# Substitutions in an antibody Fv directed at a DUF6894 protein

The target was a DUF6894 domain-containing protein from Bradyrhizobium.

Target sequence: MNRYFFDIQSGRDFFADEEGLPLPNLKAAEVKAMQTLTGIAKESVFQSKRPDLAVEVRSSTEQLFCVSIVHRNSSTTH

Starting Fv, numbered sequentially along each chain: VH: QVQLVQSGAEVKKPGSSVKVSCKASGYTFGNRSISWVRQAPGQGLEYLGIIYIRLRTTNYNEKFKGRVTITADKSTSTAYMELSSLRSEDTAVYYCARNRKSSSSDSYGFDVWGQGTMVTVSS VL: DVVMTQSPLSLPVTLGQPASISCRSSQSLVDDDGNTFLYWFQQRPGQSPRRLIYEASNRASGVPDRFSGSGSGTDFTLKISRVEAEDVGVYYCMQYLTEVFTFGQGTKLEIK

Folding the sequences together gives this model.
Amino acid sequence: MNRYFFDIQSGRDFFADEEGLPLPNLKAAEVKAMQTLTGIAKESVFQSKRPDLAVEVRSSTEQLFCVSIVHRNSSTTH
Amino acid sequence: QVQLVQSGAEVKKPGSSVKVSCKASGYTFGNRSISWVRQAPGQGLEYLGIIYIRLRTTNYNEKFKGRVTITADKSTSTAYMELSSLRSEDTAVYYCARNRKSSSSDSYGFDVWGQGTMVTVSS
Amino acid sequence: DVVMTQSPLSLPVTLGQPASISCRSSQSLVDDDGNTFLYWFQQRPGQSPRRLIYEASNRASGVPDRFSGSGSGTDFTLKISRVEAEDVGVYYCMQYLTEVFTFGQGTKLEIK
């Protein structure tokens, strides 16, 4: 069991997580990061916005991983 | 000053639902989680669940699985706790409480509590 | 769920004398980073609980220095060096290590 911190980058806006969330392991933290990212993405679409999004996950002592959504025009041939 | 102000007392019939509000002021609402705790008359404290508002994440005590729902409205800085399928043993004072940052000085725990909301379930 | 067991459940104390409340957890409350997630709350008659001690041994802001917490792992103690009339109430330990918070049964402190 450890406490994980979820910092959020949304376009130019940055929100440091100063509280953290108690989770049993890193896999649970990865699931929560994806849930947070998708939740923010859904809200942004509802507001007619498409910012680049990132959730950066830390322990109390180190950076662990990051998950992100980057908006760009897709190619249907690749 | 930081405050959590809860909605007024409620009297409910068995089988119905209750929704208690908790309005926050004096801080940026989304920056701290809100927990819900209850206390039956003459009894101890019992955890119901928590919402991590910025993370859009909830966690519930399994004892109340399927009966408790915790939500938040950022536009009104208000958290809500809804308990369904009420029974007489759900008669209690319901509290909301805010967690605090774990950084250098003041750390975890419920640093600010609401005043409590009495919910009475009776026929 | 982590079970929190307090003793005693009732604690009559003479004014000016020390009081000691024990709390035992069913598992260690130390996380992987070495932080201890044990908290003490005071609930005065007719009031909401208030935080006294965080992370086993640290006094919350505004808590008199006659309150102290100690312990590690699974065994914790709240001490009041000299009980005052305003200390009457129920004291709870709580763990915040796991996703489901759990409280001890409470210890009712009374002046005899």
């Amino acid at each position: 069991m450890n406490r994980y911190f979820f910092d959020i980058q949304s376009g130019r806006d940055f929100f440091a997580d100063e509280e953290g969330l108690p989770l049993p392991n890193l896999k649970a933290a990865e699931v929560k990061a994806m849930q947070t990212l998708t939740g923010i993405a859904k809200e942004s679409v509802f507001q007619s916005k498409r910012p680049d999004l990132a959730v950066e996950v830390r322990s109390s002592t180190e950076q662990l991983f990051c998950v992100s959504i980057v908006h760009r025009n897709s190619s249907t041939t690749h | 000053q930081v405050q959590l102000v809860q909605s007024g007392a409620e009297v409910k019939k068995p089988g119905s639902s209750v929704k208690v509000s908790c309005k926050a002021s004096g801080y940026t609402f989304g920056n701290r989680s809100i927990s819900w705790v209850r206390q039956a008359p003459g009894q101890g404290l019992e955890y119901l669940g928590i919402i991590y508002i910025r993370l859009r994440t909830t966690n519930y005590n399994e004892k109340f699985k399927g009966r408790v729902t915790i939500t938040a409205d950022k536009s009104t800085s208000t958290a809500y706790m809804e308990l369904s399928s009420l029974r007489s043993e759900d008669t209690a004072v319901y509290y909301c409480a805010r967690n605090r940052k774990s950084s250098s000085s003041d750390s975890y725990g419920f640093d600010v509590w609401g005043q409590g909301t009495m919910v009475t379930v009776s026929s | 769920d982590v079970v929190m067991t307090q003793s005693p459940l009732s604690l009559p104390v003479t004014l000016g004398q020390p009081a000691s409340i024990s709390c035992r957890s069913s598992q260690s409350l130390v996380d992987d980073d070495g932080n201890t997630f044990l908290y003490w709350f005071q609930q005065r008659p007719g009031q909401s609980p208030r935080r006294l001690i965080y992370e086993a041994s640290n006094r919350a802001s505004g808590v008199p220095d006659r309150f102290s917490g100690s312990g590690s792992g699974t065994d914790f103690t709240l001490k009041i060096s000299r009980v005052e009339a305003e200390d009457v109430g129920v004291y709870y330990c709580m763990q915040y290590l796991t996703e489901v918070f759990t409280f001890g049964q409470g210890t009712k402190l009374e002046i005899k």

All structures and effects described here came from computed predictions, not from measurements.

## Step 1: VH Arg54Tyr

VH Arg54, in CDR-H2, lay against target Phe15 and was replaced by tyrosine. The predicted effect was positive, and the variant became the current lead. Tyrosine kept the Phe15 contact and both packed against and hydrogen-bonded to target Asp17. These additions apparently outweighed the loss of a backbone hydrogen bond between VH Ser102 and target Glu18.

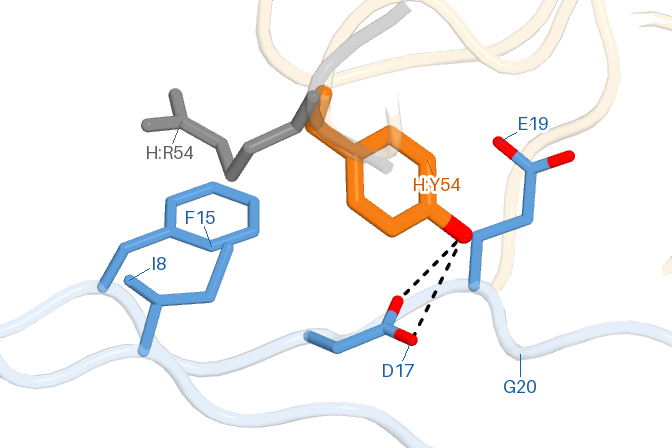
VH Arg54Tyr, with the old side chain in gray, the new one in orange, and target residues including Phe15 and Asp17 in blue. Throughout, dashed lines are the polar contacts of just the one model drawn; the text goes by what most predictions agree on, which may be fewer bonds.

## Step 2: VH Lys101Asn

Asparagine replaced VH Lys101, a CDR-H3 residue resting on target Glu18. Predicted binding was probably weaker, so lysine stayed. The shorter, neutral side chain hardly reached Glu18, and VH Tyr108 lost its contacts with target Arg3 and Glu19. A new salt bridge from VH Arg100 to Glu18 may have compensated only in part.

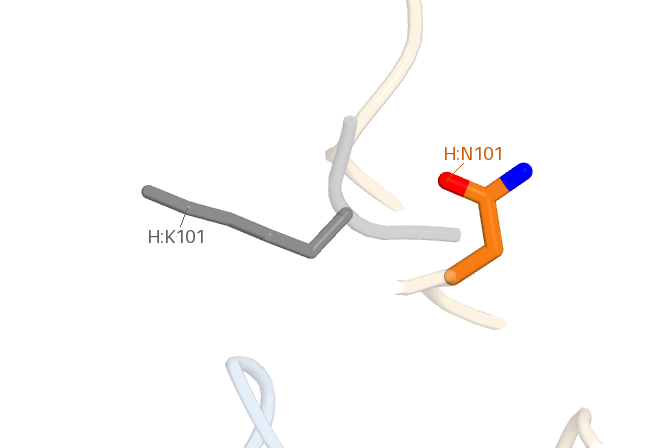
VH Lys101Asn, with the earlier binder superimposed on the new pose and no target residue near enough to draw.

## Step 3: VH Tyr54Thr

VH Tyr54, which engaged target Phe15 and Asp17, was changed to threonine. The variant was predicted to bind worse and was set aside. Threonine touched only Phe15, and neighboring VH Leu55 lost contact with target Leu21. Although threonine also carries a hydroxyl, it was presumably too short to offer it to Asp17.

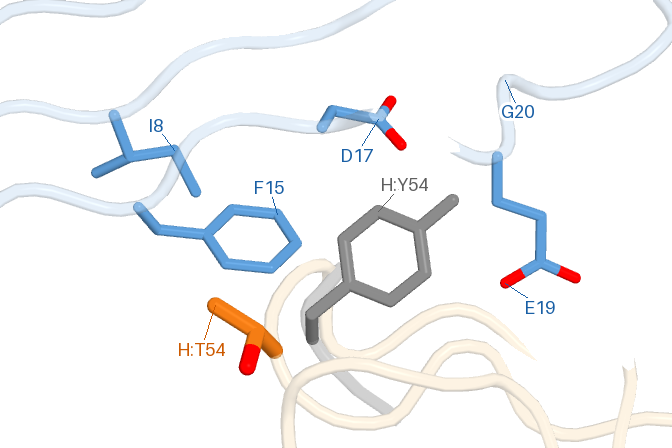
VH Tyr54Thr beside target Phe15 and Asp17.

## Step 4: VH Leu55Gln/Tyr108Met and VL Asp31Glu

Before these substitutions, VH Leu55 nestled against target Phe6, Leu21 and Thr36. VH Tyr108 contacted target Arg3 and Glu19, hydrogen-bonding to the latter's backbone, while VL Asp31 grazed the target's N-terminus. The predicted effect was strongly negative, and the current lead stood. No reliable binding pose emerged. A polar amide on a largely hydrophobic patch and the loss of the tyrosine were both plausible causes.

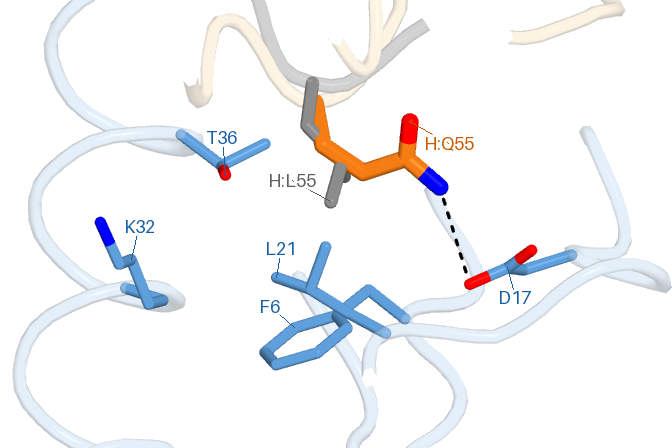
VH Leu55Gln among target Phe6, Leu21 and Thr36.

## Step 5: VH Asn31Lys

In CDR-H1, VH Asn31 touched target Phe15 and was exchanged for lysine. Predicted binding was stronger, and the substitution was carried forward. Lysine touched the same residue, so the contacts did not explain the gain. Its positive charge may have suited the nearby acidic target loop of Asp17, Glu18 and Glu19.

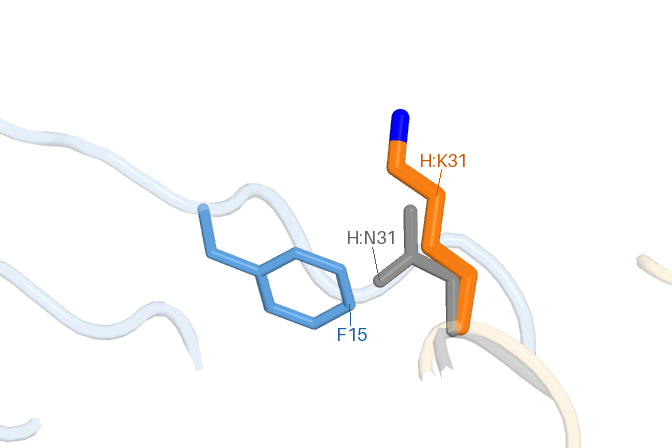
VH Asn31Lys next to target Phe15.

## Step 6: VH Tyr54Arg/Asn99Gly/Lys101Ser

This step altered three residues facing the acidic loop. VH Tyr54 contacted target Phe15, Asp17 and Glu19, VH Asn99 hydrogen-bonded to Glu19, and VH Lys101 formed a salt bridge with Glu18. The combination was predicted to bind better, and all three substitutions entered the current lead.

VH Arg54 kept only the Phe15 contact, Gly99 scarcely met Glu19, and Ser101 hydrogen-bonded to Glu18. VH Tyr52 and Arg100 now packed against Glu19, although VH Lys31, Leu55 and Arg56 each lost some packing. Removing the side chain at VH position 99 may have let its neighbors close around Glu19, but no single substitution could be credited.

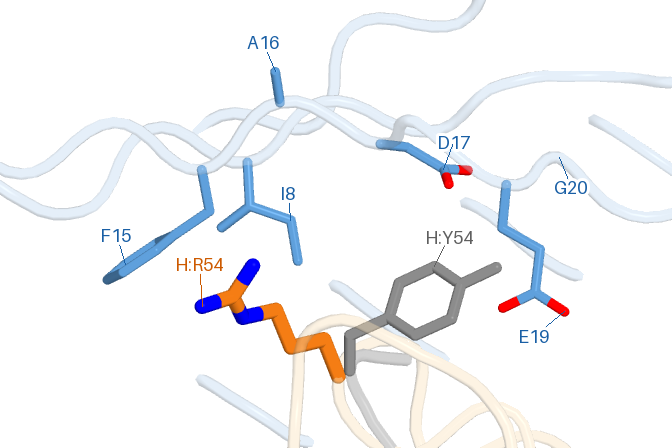
VH Tyr54Arg with target Phe15, Asp17 and Glu19.

## Step 7: VL Phe37Tyr

VL Phe37, in CDR-L1, only brushed target Arg3 and was replaced by tyrosine. Predicted binding was essentially unchanged, and phenylalanine was retained. Both the tyrosine and VH Arg100 packed against Arg3, which suggested that extra contact there was worth little.

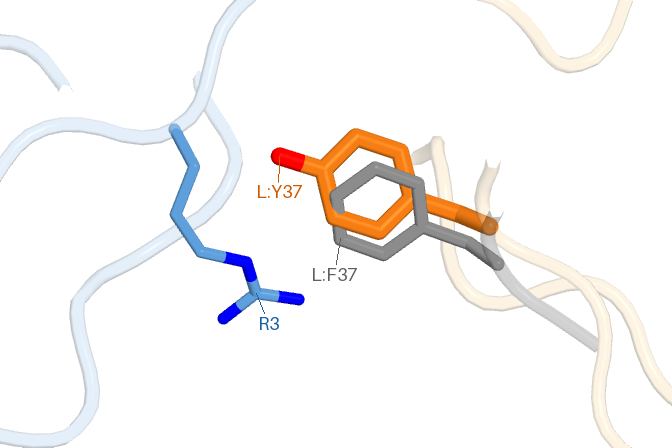
VL Phe37Tyr near target Arg3.

## Step 8: VH Arg32Lys/Leu55Lys/Gly99Ser

Of the residues replaced here, VH Arg32 and Gly99 made marginal contact with target Glu19. VH Leu55 sat on target Phe6 and Leu21, its backbone hydrogen-bonded to Thr36. The variant was predicted to bind much worse and was dropped.

VH Lys32 and Ser99 remained marginal. VH Lys55 kept the Phe6 and Thr36 contacts and gained a salt bridge with target Asp17, but left Leu21. An ion pair may have been a poor exchange for hydrophobic packing, though the other substitutions could have contributed.

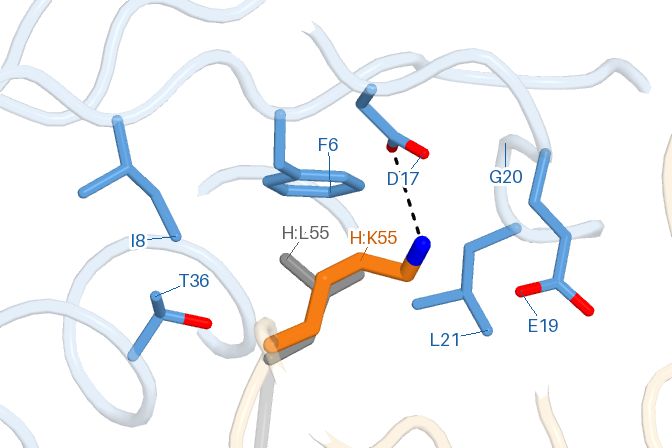
VH Leu55Lys with target Phe6, Asp17, Leu21 and Thr36.

## Step 9: VH Asn59Phe

Phenylalanine replaced VH Asn59, a CDR-H2 residue just within reach of target Leu21 and Lys32. The predicted effect was neutral, and the change was not adopted. The ring and VH Thr57 both settled against Leu21, and new hydrogen bonds appeared elsewhere. However, VH Leu55 lost its bond to target Thr36 and VH Arg56 left target Ile40, so gains and losses may have canceled.

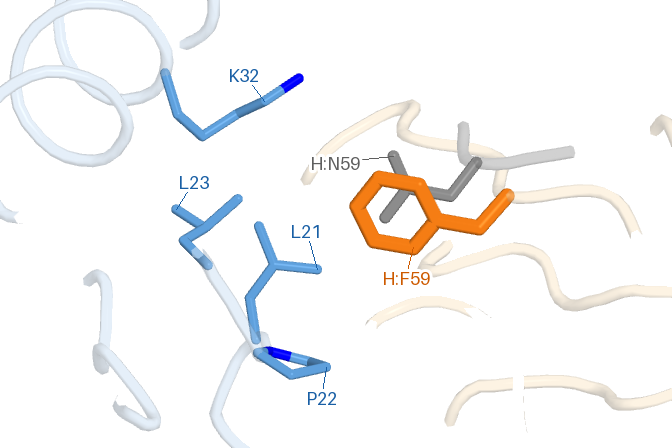
VH Asn59Phe beside target Leu21 and Lys32.

## Step 10: VH Leu55Phe

VH Leu55, seated on target Phe6 and Leu21, was changed on its own to phenylalanine. Predicted binding was far weaker, and leucine stayed. The Fv could no longer be placed on the target with confidence. Since both side chains are hydrophobic, the site probably also selected for size and shape, accepting a branched aliphatic group more readily than a rigid ring.

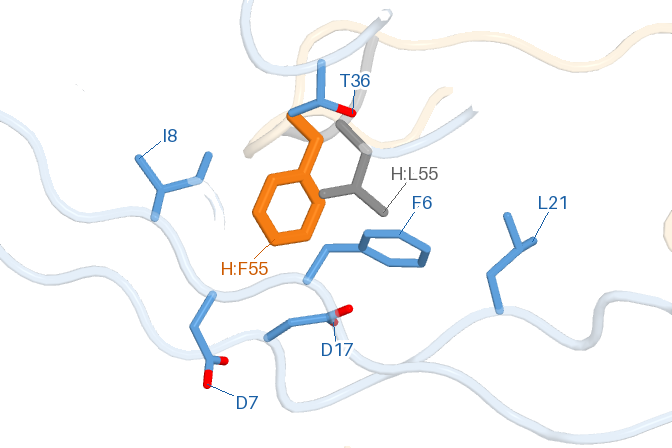
VH Leu55Phe among target Phe6, Ile8, Leu21 and Thr36.

## Step 11: VL Glu99Asp

VL Glu99, in CDR-L3, lay against target Leu23 and was shortened to aspartate. The predicted effect was negative, so glutamate was kept. Aspartate contacted target Pro22 instead, VL Thr98 parted from target Met1, and VH Leu55 lost its bond to target Thr36. With the charge conserved, reach was the likely difference.

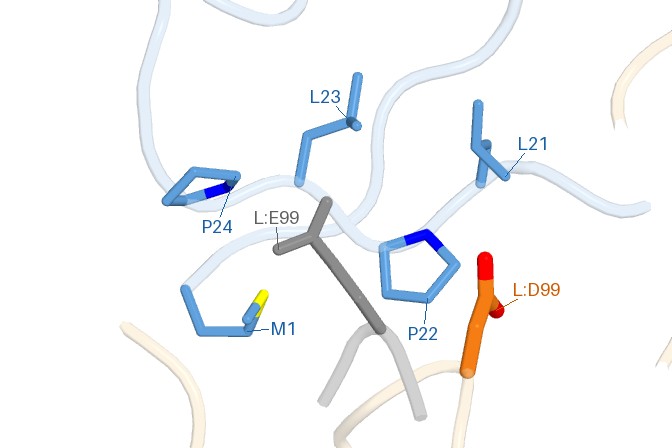
VL Glu99Asp with target Met1, Pro22 and Leu23.

## Step 12: VH Arg100Leu/Ser101Gln and VL Phe37Leu

In the current lead, VH Arg100 packed against target Glu19 and hydrogen-bonded to its backbone, while lying near the like charge of target Arg3. VH Ser101 bonded to target Glu18, and VL Phe37 skimmed Arg3. With all three replaced, the Fv was predicted to bind worse and was not pursued.

None of the new side chains made more than glancing contact. Losing the hydrogen bonds to the acidic loop probably cost more than was recovered through reduced repulsion and new packing elsewhere.

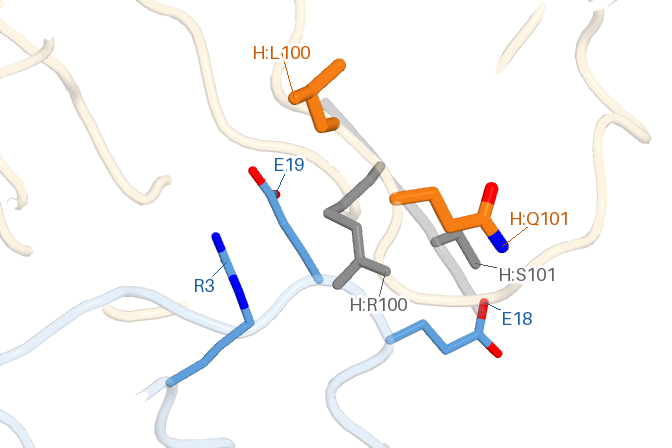
VH Arg100Leu/Ser101Gln with target Arg3, Glu18 and Glu19.

## Step 13: VH Lys31Asn

VH Lys31, which by now formed a salt bridge with target Glu18, was returned to asparagine. Predicted binding was much weaker, and lysine remained. Asparagine made no consistent target contact, and contacts gained elsewhere did not appear to compensate. Together with step 5, this pointed to the value of a positive charge beside the acidic loop.

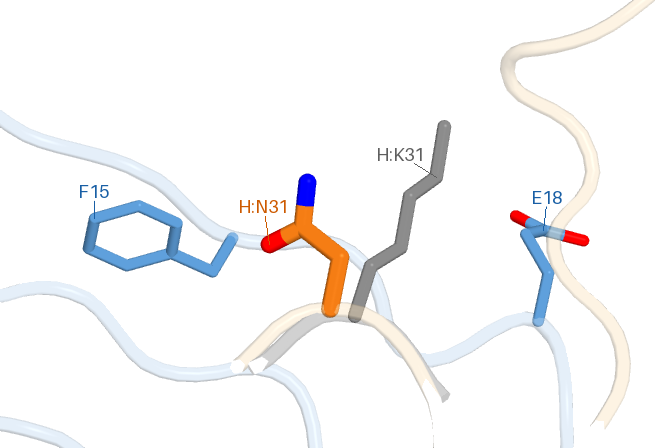
VH Lys31Asn near target Phe15 and Glu18.

## Step 14: VH Thr57Lys/Ser102Asp and VL Asp32Asn

Before substitution, VH Thr57 rested on target Lys32, VH Ser102 shared a backbone hydrogen bond with target Glu18, and VL Asp32 lightly touched target Asn2. The predicted effect was large and negative, leaving the current lead in place. The variant had no dependable pose. Lysine near Lys32 and aspartate near Glu18 could each have caused repulsion, but their effects were not separated.

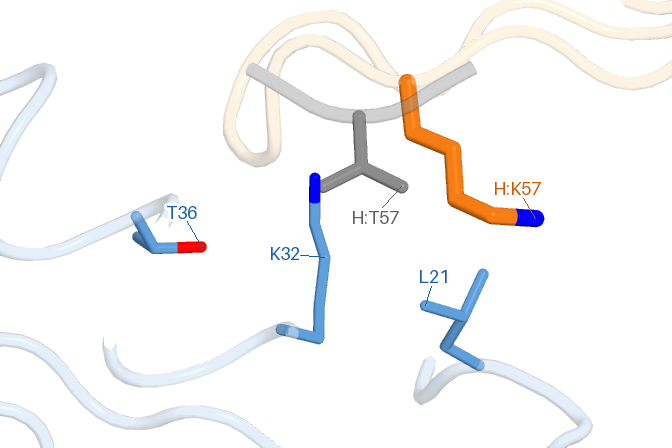
VH Thr57Lys beside target Leu21, Lys32 and Thr36.

## Step 15: VH Tyr52His/Gly99Lys/Ser101Glu

These substitutions replaced VH Tyr52, which spanned target Glu19 and Leu21, VH Gly99 at the edge of Glu19, and VH Ser101, which bonded to Glu18. The variant was predicted to bind worse and was discarded.

The pose shifted, with VH His52 keeping only Leu21, VH Lys99 meeting Glu19, and VH Arg54 moving from target Phe15 to Asp17. VH Glu101 lay close to the similarly charged Glu18, one plausible contributor to the decline.

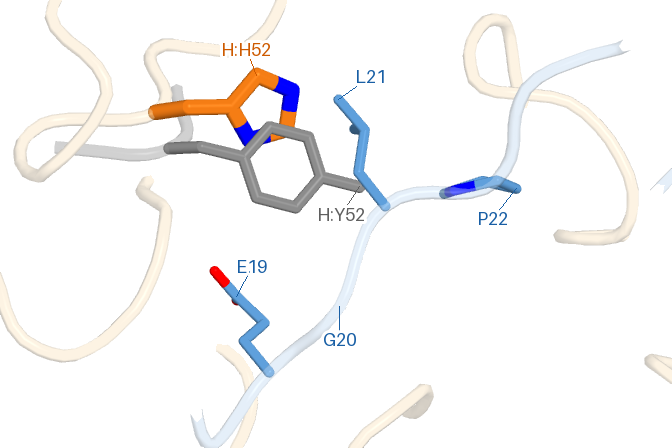
VH Tyr52His with target Glu19 and Leu21.

## Step 16: VH Gly99His

Histidine alone was introduced at VH Gly99, which had little contact with target Glu19. The predicted effect was strongly negative, and glycine was retained. Histidine engaged Glu19 no further, VH Ser101 lost its bond to target Glu18, and VH Arg54 again moved from target Phe15 to Asp17. The ring may have crowded its neighbors or disfavored a loop conformation open to glycine.

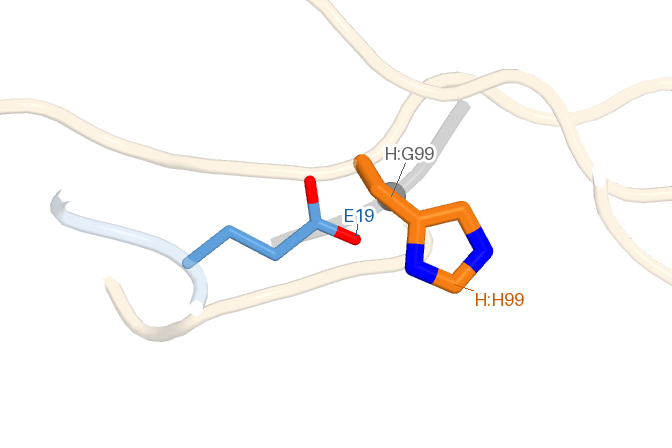
VH Gly99His next to target Glu19.

## Step 17: VL Thr98Tyr

VL Thr98, in CDR-L3, contacted target Met1 and was enlarged to tyrosine. Predicted binding stayed about the same, and the substitution was not kept. Tyrosine also lay against Met1, with a few contacts rearranged elsewhere. The target's N-terminus seemed to tolerate the larger side chain without rewarding it.

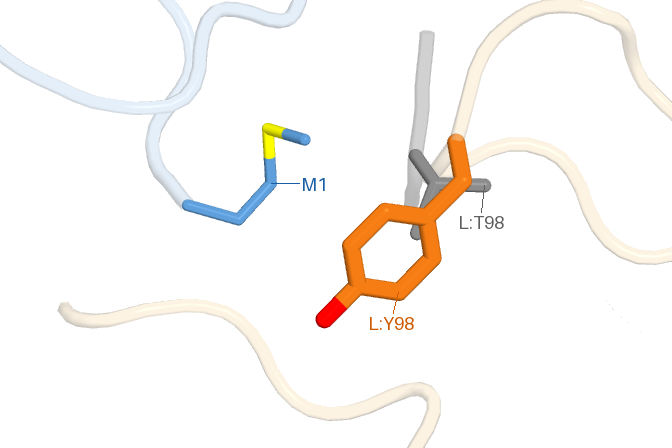
VL Thr98Tyr beside target Met1.

## Step 18: VH Arg54Lys/Asp111Ala and VL Ala56Asn

Among the residues changed, only VH Arg54 had a steady partner, target Phe15. Predicted binding was weaker, and none of the substitutions was adopted. VH Lys54 still touched Phe15 and the other two positions still lacked stable contacts, so the contacts offered no explanation.

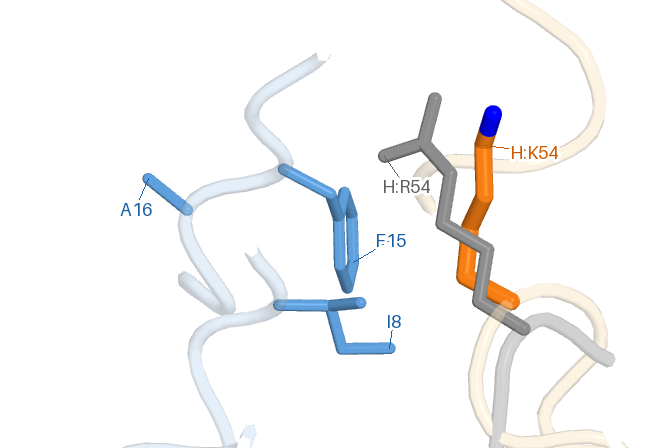
VH Arg54Lys with target Ile8, Phe15 and Ala16.

## The resulting Fv: VH Asn31Lys/Asn99Gly/Lys101Ser

The variant from step 6 ranked highest and was predicted to bind far better than the starting Fv, with a confidently modeled interface. VH position 54 had returned to arginine, and VL was unchanged.

Final sequences: VH: QVQLVQSGAEVKKPGSSVKVSCKASGYTFGKRSISWVRQAPGQGLEYLGIIYIRLRTTNYNEKFKGRVTITADKSTSTAYMELSSLRSEDTAVYYCARGRSSSSSDSYGFDVWGQGTMVTVSS VL: DVVMTQSPLSLPVTLGQPASISCRSSQSLVDDDGNTFLYWFQQRPGQSPRRLIYEASNRASGVPDRFSGSGSGTDFTLKISRVEAEDVGVYYCMQYLTEVFTFGQGTKLEIK

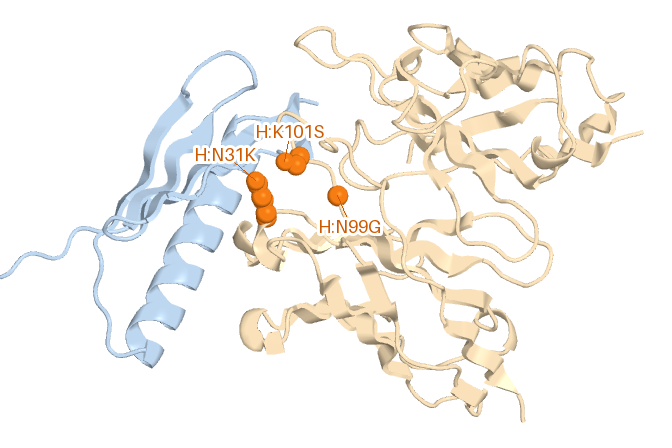
The whole complex, with the target in pale blue, the Fv in pale orange, and VH Asn31Lys/Asn99Gly/Lys101Ser marked by orange spheres.

## What the target wanted from a binder

The predictions favored positive charge and hydrogen-bond donors around target Glu18 and Glu19. Lysine at VH position 31 had the clearest support, outranking asparagine in two backgrounds. VH Ser33, Arg100, Ser101 and the Ser102 backbone supplied hydrogen bonds. Glycine at VH position 99 and serine at 101 were favored as part of a combination.

On the adjoining hydrophobic surface, the predictions favored leucine at VH position 55 against target Phe6 and Leu21, with VH Tyr52 alongside and VH Arg56 paired with target Glu43. At VH position 54, over target Phe15, tyrosine outranked arginine and threonine as a single substitution, although it was not tested in the final background. VL position 99 favored the reach of glutamate toward target Leu23.

The predictions argued against phenylalanine at VH position 55 and histidine at VH position 99. Less certainly, because the evidence came from combinations, they disfavored polar residues at VH position 55, acidic residues facing target Glu18, and lysine facing target Lys32. New aromatic side chains at VH position 59 or VL positions 37 and 98 brought no predicted gain.